# A nanobody against Neisseria single-stranded DNA-binding protein

The target is the SSB domain of single-stranded DNA-binding protein from Neisseria meningitidis serogroup B.

Target sequence: LNKVILIGRLGRDPEVRYMPNGEAVCNFSVATSETWNDRNGQRVERTEWHNITMYRKLAEIAGQYLKKGGLVYLEGRIQSRKYQGKDGIERTAYDIVANEMKMLG

Starting nanobody, numbered sequentially: QVQLQESGGGLVQAGGSLRLSCTTSGFTIDDYLLSWFRQAPGEEREFVGAIFWSNGKTDYADSVKGRFTISRDNAKNTFYLQMNSLKTEDTAVYYCAAKYFPRDYSRKPDYYWGQGTQVTVSS

Here is the predicted structure of the unmutated complex.
Amino acid sequence: LNKVILIGRLGRDPEVRYMPNGEAVCNFSVATSETWNDRNGQRVERTEWHNITMYRKLAEIAGQYLKKGGLVYLEGRIQSRKYQGKDGIERTAYDIVANEMKMLG
Amino acid sequence: QVQLQESGGGLVQAGGSLRLSCTTSGFTIDDYLLSWFRQAPGEEREFVGAIFWSNGKTDYADSVKGRFTISRDNAKNTFYLQMNSLKTEDTAVYYCAAKYFPRDYSRKPDYYWGQGTQVTVSS
Repeated sequence: LNKVILIGRLGRDPEVRYMPNGEAVCNFSVATSETWNDRNGQRVERTEWHNITMYRKLAEIAGQYLKKGGLVYLEGRIQSRKYQGKDGIERTAYDIVANEMKMLG
Repeated sequence: QVQLQESGGGLVQAGGSLRLSCTTSGFTIDDYLLSWFRQAPGEEREFVGAIFWSNGKTDYADSVKGRFTISRDNAKNTFYLQMNSLKTEDTAVYYCAAKYFPRDYSRKPDYYWGQGTQVTVSS
């Protein structure tokens, strides 16, 4: 089983591109944050950033309606990809390929 | 009834320019993704470019990027494809399309096509 569920806010406007056959791909980032109080009663916050990829109908909906700061519910799967950094070293990035989205506000 | 009609096609020499128009009726184009496709004889229909009406974002096929520009005119319910630096390989029937995505995406999107207009680029 490979399942990811997120509620978070977009870090940027979605980037939509079209393949030659007219199918859409959309990319954006989502921030999720947790807060708690430490032993001294001080509030602590941790933010995690997630790379989101959408295809076809969902990509076009995202491109039309989502914007930076928007709140979304997402379901999808995690997928790794390899890329080469500026230093020539191969690195791994993780993307969430979303297949379900609800706009929360 | 939603309808799309292309105009502005014709014969042009390589290196020239041409502007296609797509006039819409039966809906407000503000609610639609507007796009251009083309089909050369014996080829599959291919994406040329699109504009998201709500935010004005565009995308273009790599083969036309930098040469073609999509624009819109709300007052005339018309959107355009400006084609510059035309090449013989741009010869095709060009189609405009409009696609509405309901915000409740459990419903099927509405999709509408024009009849096509011929663009012929001669050497």

All structures here are computed, and every effect on binding is a prediction rather than a measurement.

## CDR2, CDR3 and the surface around target Y18 and Q64

The first variant carries the binder swaps Y32T and D59R, and the predicted effect is strongly negative. In the starting design, Y32 has no steady contact, while D59 lies against target R17 and Y18 and hydrogen-bonds to the Y18 backbone. The variant cannot be placed on the target with confidence. An arginine beside target R17 may be repelled, though the two swaps are not separated.

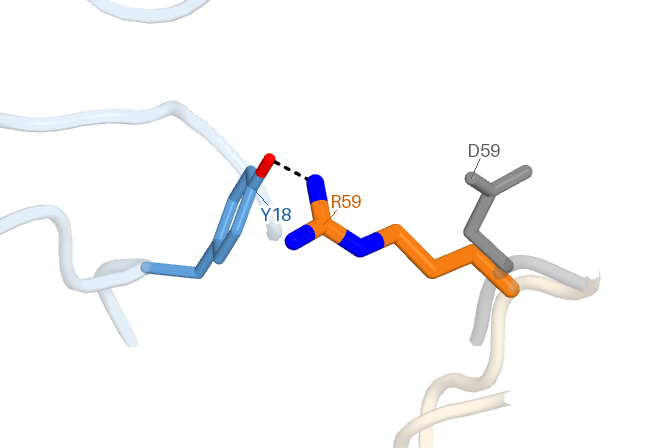
D59R near target Y18, with the old binder laid onto the new pose, the old side chain gray, the new one orange and the target blue. Dashes in these pictures mark polar contacts in a single prediction; the text goes by what most predictions agree on, which may be fewer bonds.

W53G with F101I is strongly favored by the calculation. Binder position 53 has no steady contact in either form. I101 keeps the phenylalanine's packing against target E60 and I61 and its backbone hydrogen bond to target Y65, and also reaches target Q64. Binder S54 gains a hydrogen bond to Q64, and binder L33 replaces F52 against target Y18. Less bulk may let the loops settle better, but neither swap can take sole credit. This variant becomes the incumbent, the best design so far and the base for further swaps.

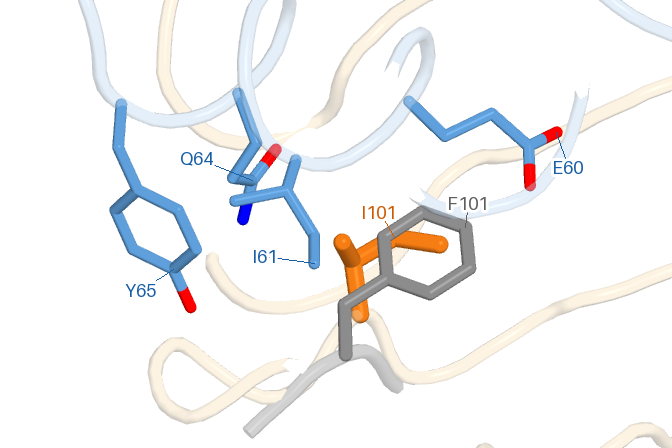
F101I beside target E60, I61, Q64 and Y65.

Combining D31N, F52W and I101V has a large negative predicted effect. N31 keeps the backbone hydrogen bond to target Q64. W52 exchanges target V16 for E60, and the shorter V101 no longer reaches Q64. Binder S54 and N55 lose their hydrogen bonds to target Q64 and G63, which suggests that the larger ring disturbs CDR2.

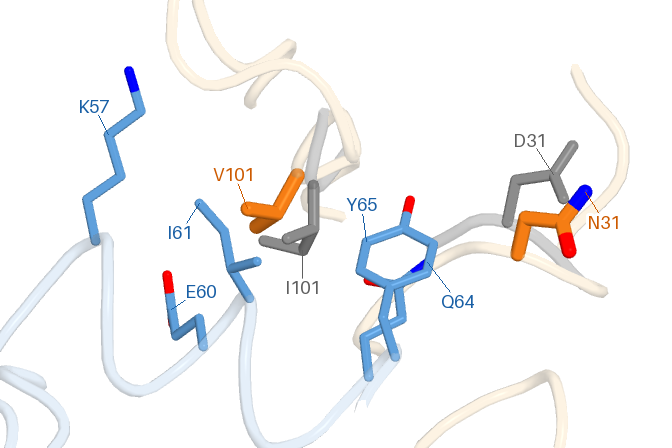
I101V and D31N with target K57, E60, I61, Q64 and Y65.

The calculation heavily disfavors D59Y, K99N and Y105H together. In the incumbent, D59 bonds to the backbone of target Y18, K99 forms a salt bridge with target E60, and Y105 rests on target I61 and M101. With all three replaced, no reliable binding arrangement emerges, so the loss cannot be apportioned.

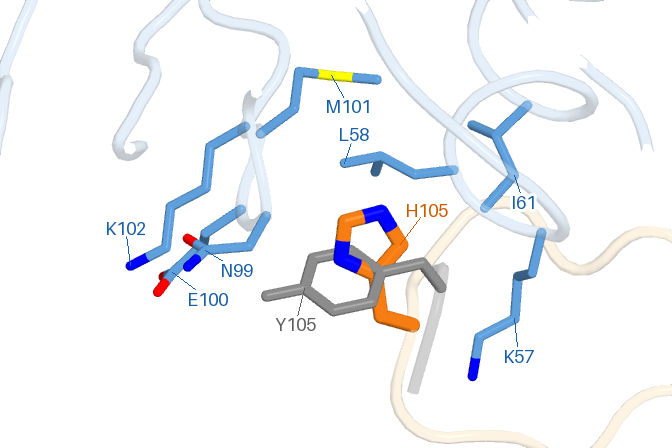
Y105H among target K57, L58, I61 and N99 to K102.

## CDR3 along the target helix

R103V leaves the prediction essentially unchanged. Valine lies against target Y65 and M103 as arginine does, and its backbone adds a hydrogen bond to Y65. The site appears to use the nonpolar part of the side chain, with little need for its charge. The incumbent keeps R103.

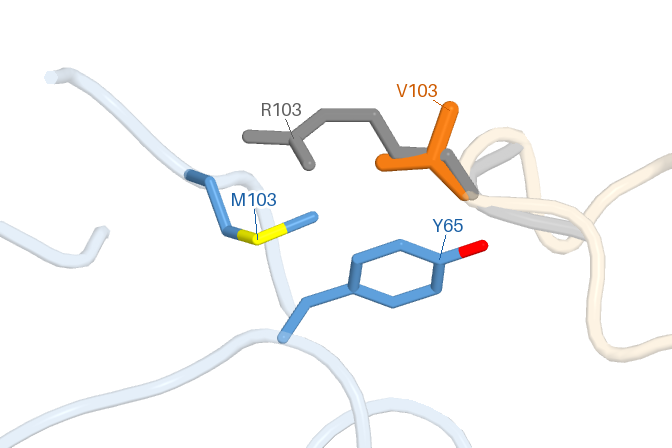
R103V beside target Y65 and M103.

For P109E, the predicted effect is also neutral. The proline has no steady contact, whereas glutamate reaches target K57 but also approaches the like charge of target E60. Attraction and repulsion plausibly cancel, and the swap is not kept.

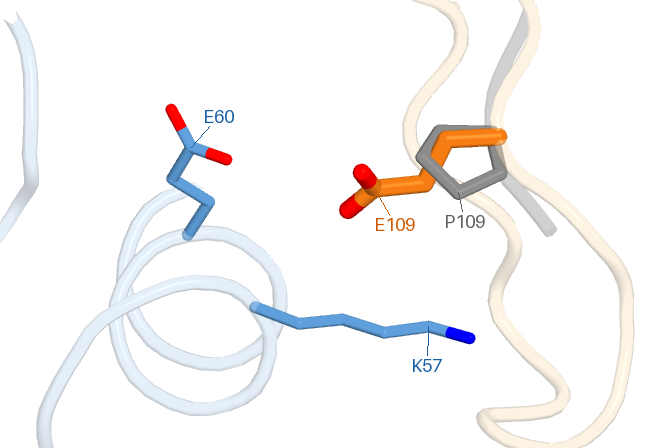
P109E near target K57 and E60.

A variant with N55T, K99R and S106E is strongly disfavored. T55 only grazes the target, losing the asparagine's hydrogen bond to the backbone of target G63, and binder K57 comes off target D13. R99 preserves the salt bridge to target E60 but not the lysine's packing against it, while position 106 stays marginal. Charge pairing alone seems not to make up for a poorer fit.

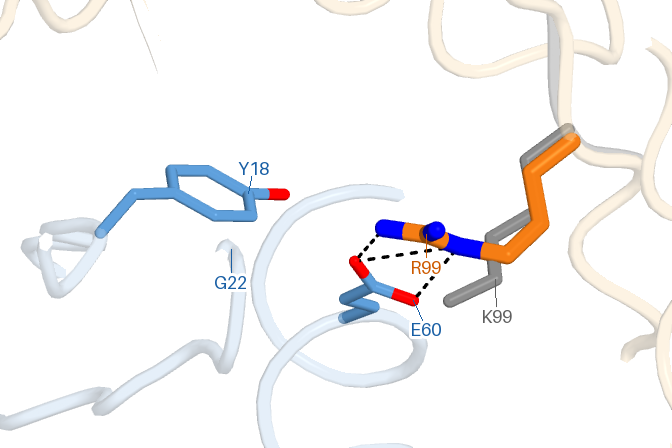
K99R with target Y18, G22 and E60.

The predicted effect of F52L, S54G and Y105P together is negative. L52 still meets target G63 and Q64 but loses V16, and G54 bonds to Q64 through its backbone. P105 keeps the backbone hydrogen bond to target K57 and the contact with target I61, without reaching target M101. Binder K57 and R103 also lose their packing against target D13 and M103, respectively. Any of the swaps could contribute.

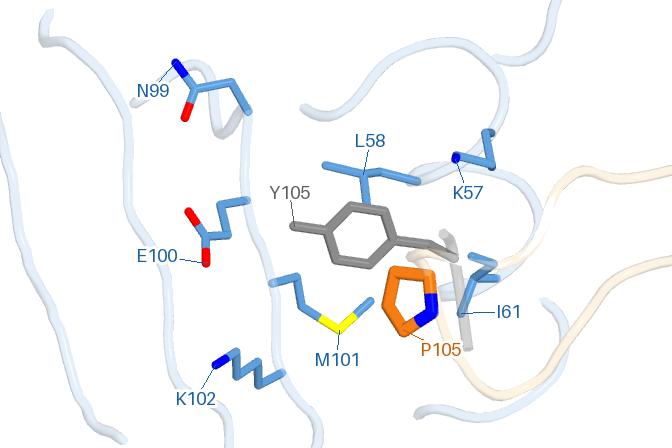
Y105P among target K57, L58, I61 and N99 to K102.

## Target V16 to Y18 and the CDR1 edge

D59Q alone is disfavored by the calculation. Glutamine still lies against target R17 and Y18 and adds V16, but its hydrogen bond moves from the backbone of Y18 to that of V16. Farther away, binder Y105 loses its hold on target K57 and I61. Aspartate probably suits this strand because it is short, correctly spaced for the Y18 backbone and opposite in charge to R17.

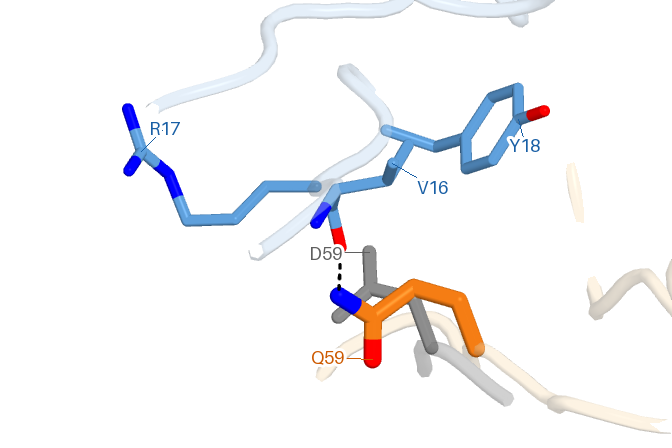
D59Q beside target V16, R17 and Y18.

With L33I, F52R and I101V, the predicted effect is strongly negative. I33 merely brushes target Y18, where leucine makes firm contact. R52 hydrogen-bonds to target Q64 but gives up packing against it and target V16, while V101 retains the isoleucine's contacts. Binder S54 and N55 lose their hydrogen bonds and binder K57 leaves target D13, so the damage appears to lie mainly around CDR2.

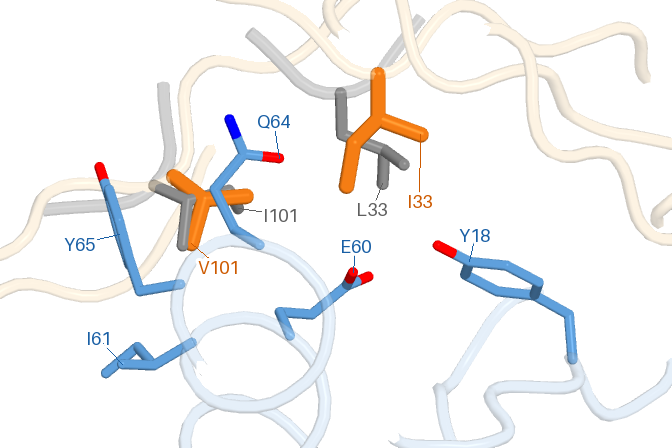
I101V and L33I with target Y18, E60, I61, Q64 and Y65.

The calculation favors the combination of D30S, D31N and P109S. Position 30 loses a faint contact with target Q64, position 31 loses its backbone hydrogen bond to that residue, and S109 just grazes target K57. These contacts do not explain the gain. All three swaps pass into the new incumbent.

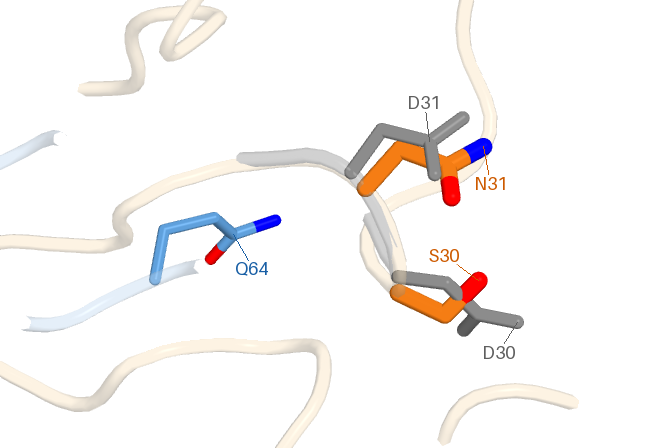
D31N and D30S near target Q64.

## Both ends of the target helix

Pairing F52R with Y105P makes no appreciable difference to the prediction. R52 stays against target G63 and Q64 and bonds to Q64, but loses target V16. The hydrogen bonds of binder S54 and N55 disappear again, as does the contact of binder K57 with target D13. P105 holds on to target K57 and I61 with a smaller footprint than tyrosine. The incumbent stands.

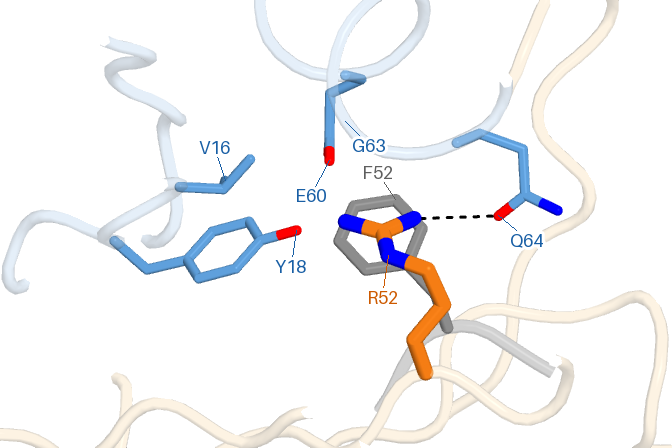
F52R with target V16, Y18, E60, G63 and Q64.

On its own, Y105P has a positive predicted effect. Proline keeps the backbone hydrogen bond to target K57 and the packing against target L58 and I61. It gives up the tyrosine's packing against target K57 and E100 and a bond to the backbone of target N99. Its ring may hold CDR3 in a shape that fits the helix, which could outweigh those losses. The comparison also implies that F52R cancels this benefit in the preceding variant. Y105P joins the incumbent.

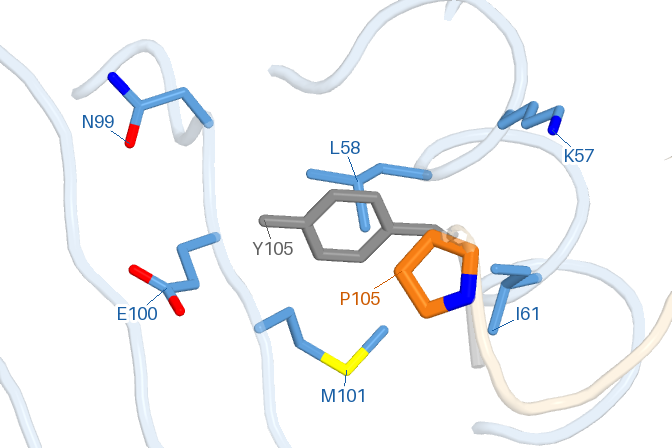
Y105P among target K57, L58, I61 and N99 to M101.

N55G, I101V and S109D together are heavily disfavored by the calculation. Glycine has no side chain to bond to the backbone of target G63, and binder K57 loses both its packing and its salt bridge with target D13. V101 keeps the isoleucine's contacts, while D109 meets target K57 close to the like charge of target E60.

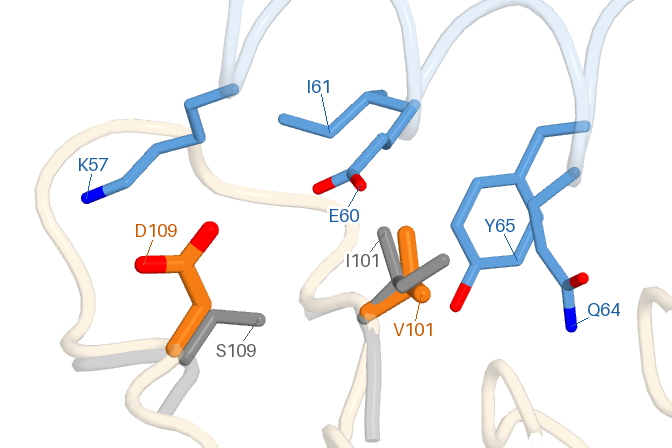
I101V and S109D with target K57, E60, I61, Q64 and Y65.

The single swap S109D is neither favored nor disfavored, and is not kept. Like glutamate before it, aspartate gains contact with target K57 at the price of approaching target E60. The preceding loss therefore probably stems from N55G, I101V or both.

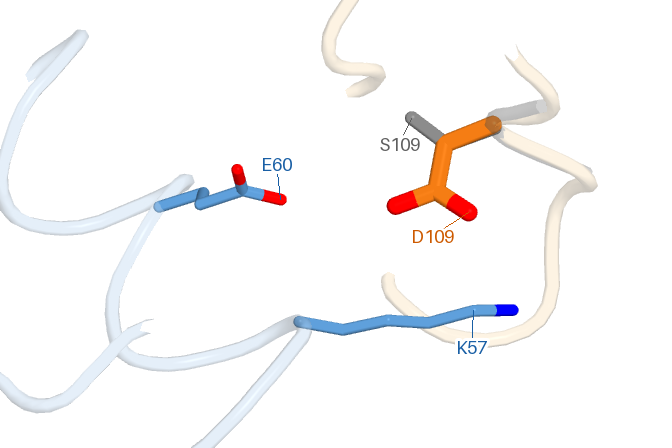
S109D near target K57 and E60.

## The interface as a whole

The best design overall carries D30S, D31N, W53G, F101I, Y105P and P109S. The calculation strongly favors it over the start and models its interface with confidence.

Final sequence: QVQLQESGGGLVQAGGSLRLSCTTSGFTISNYLLSWFRQAPGEEREFVGAIFGSNGKTDYADSVKGRFTISRDNAKNTFYLQMNSLKTEDTAVYYCAAKYIPRDPSRKSDYYWGQGTQVTVSS

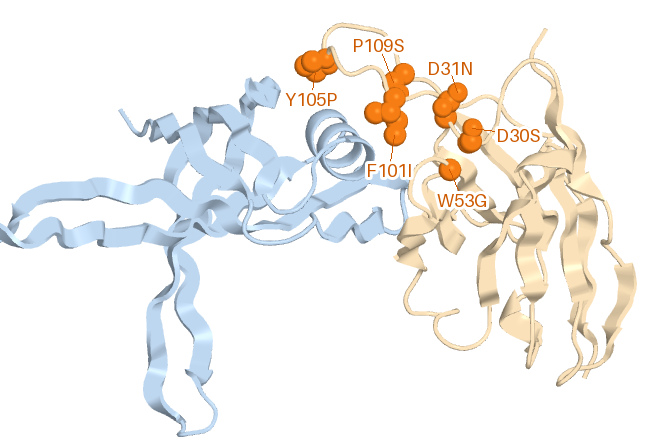
The whole final complex, with the target pale blue, the binder pale orange and the side chains that differ from the start as orange spheres.

Along the target's stretch from D13 to G22, the predictions favor a short acidic side chain at binder position 59, bonded to the backbone of target Y18. Even glutamine does worse there. Binder F37 and F47 cover target Y18, P20 and G22, and binder K57 pairs with target D13, although none of these is varied.

Around target G63 and Q64, the favored arrangement is phenylalanine at binder position 52, spanning across to target V16, with the small polar S54 and N55 supplying hydrogen bonds. Arginine at 52 appears costly, and no variant that loses the N55 bond comes out ahead.

Along the rest of the helix, the predictions favor binder K99 opposite target E60, the branched aliphatic I101 against target E60, I61 and Q64, and the compact, rigid P105 against target L58 and I61. Of these, only the proline is isolated by a single swap. Binder position 103 accepts arginine or valine, and an acid at 109 brings no predicted gain. The changes to avoid, by these predictions, are longer side chains at 59 and combinations that loosen CDR2 from the target's backbone or shorten I101 to valine.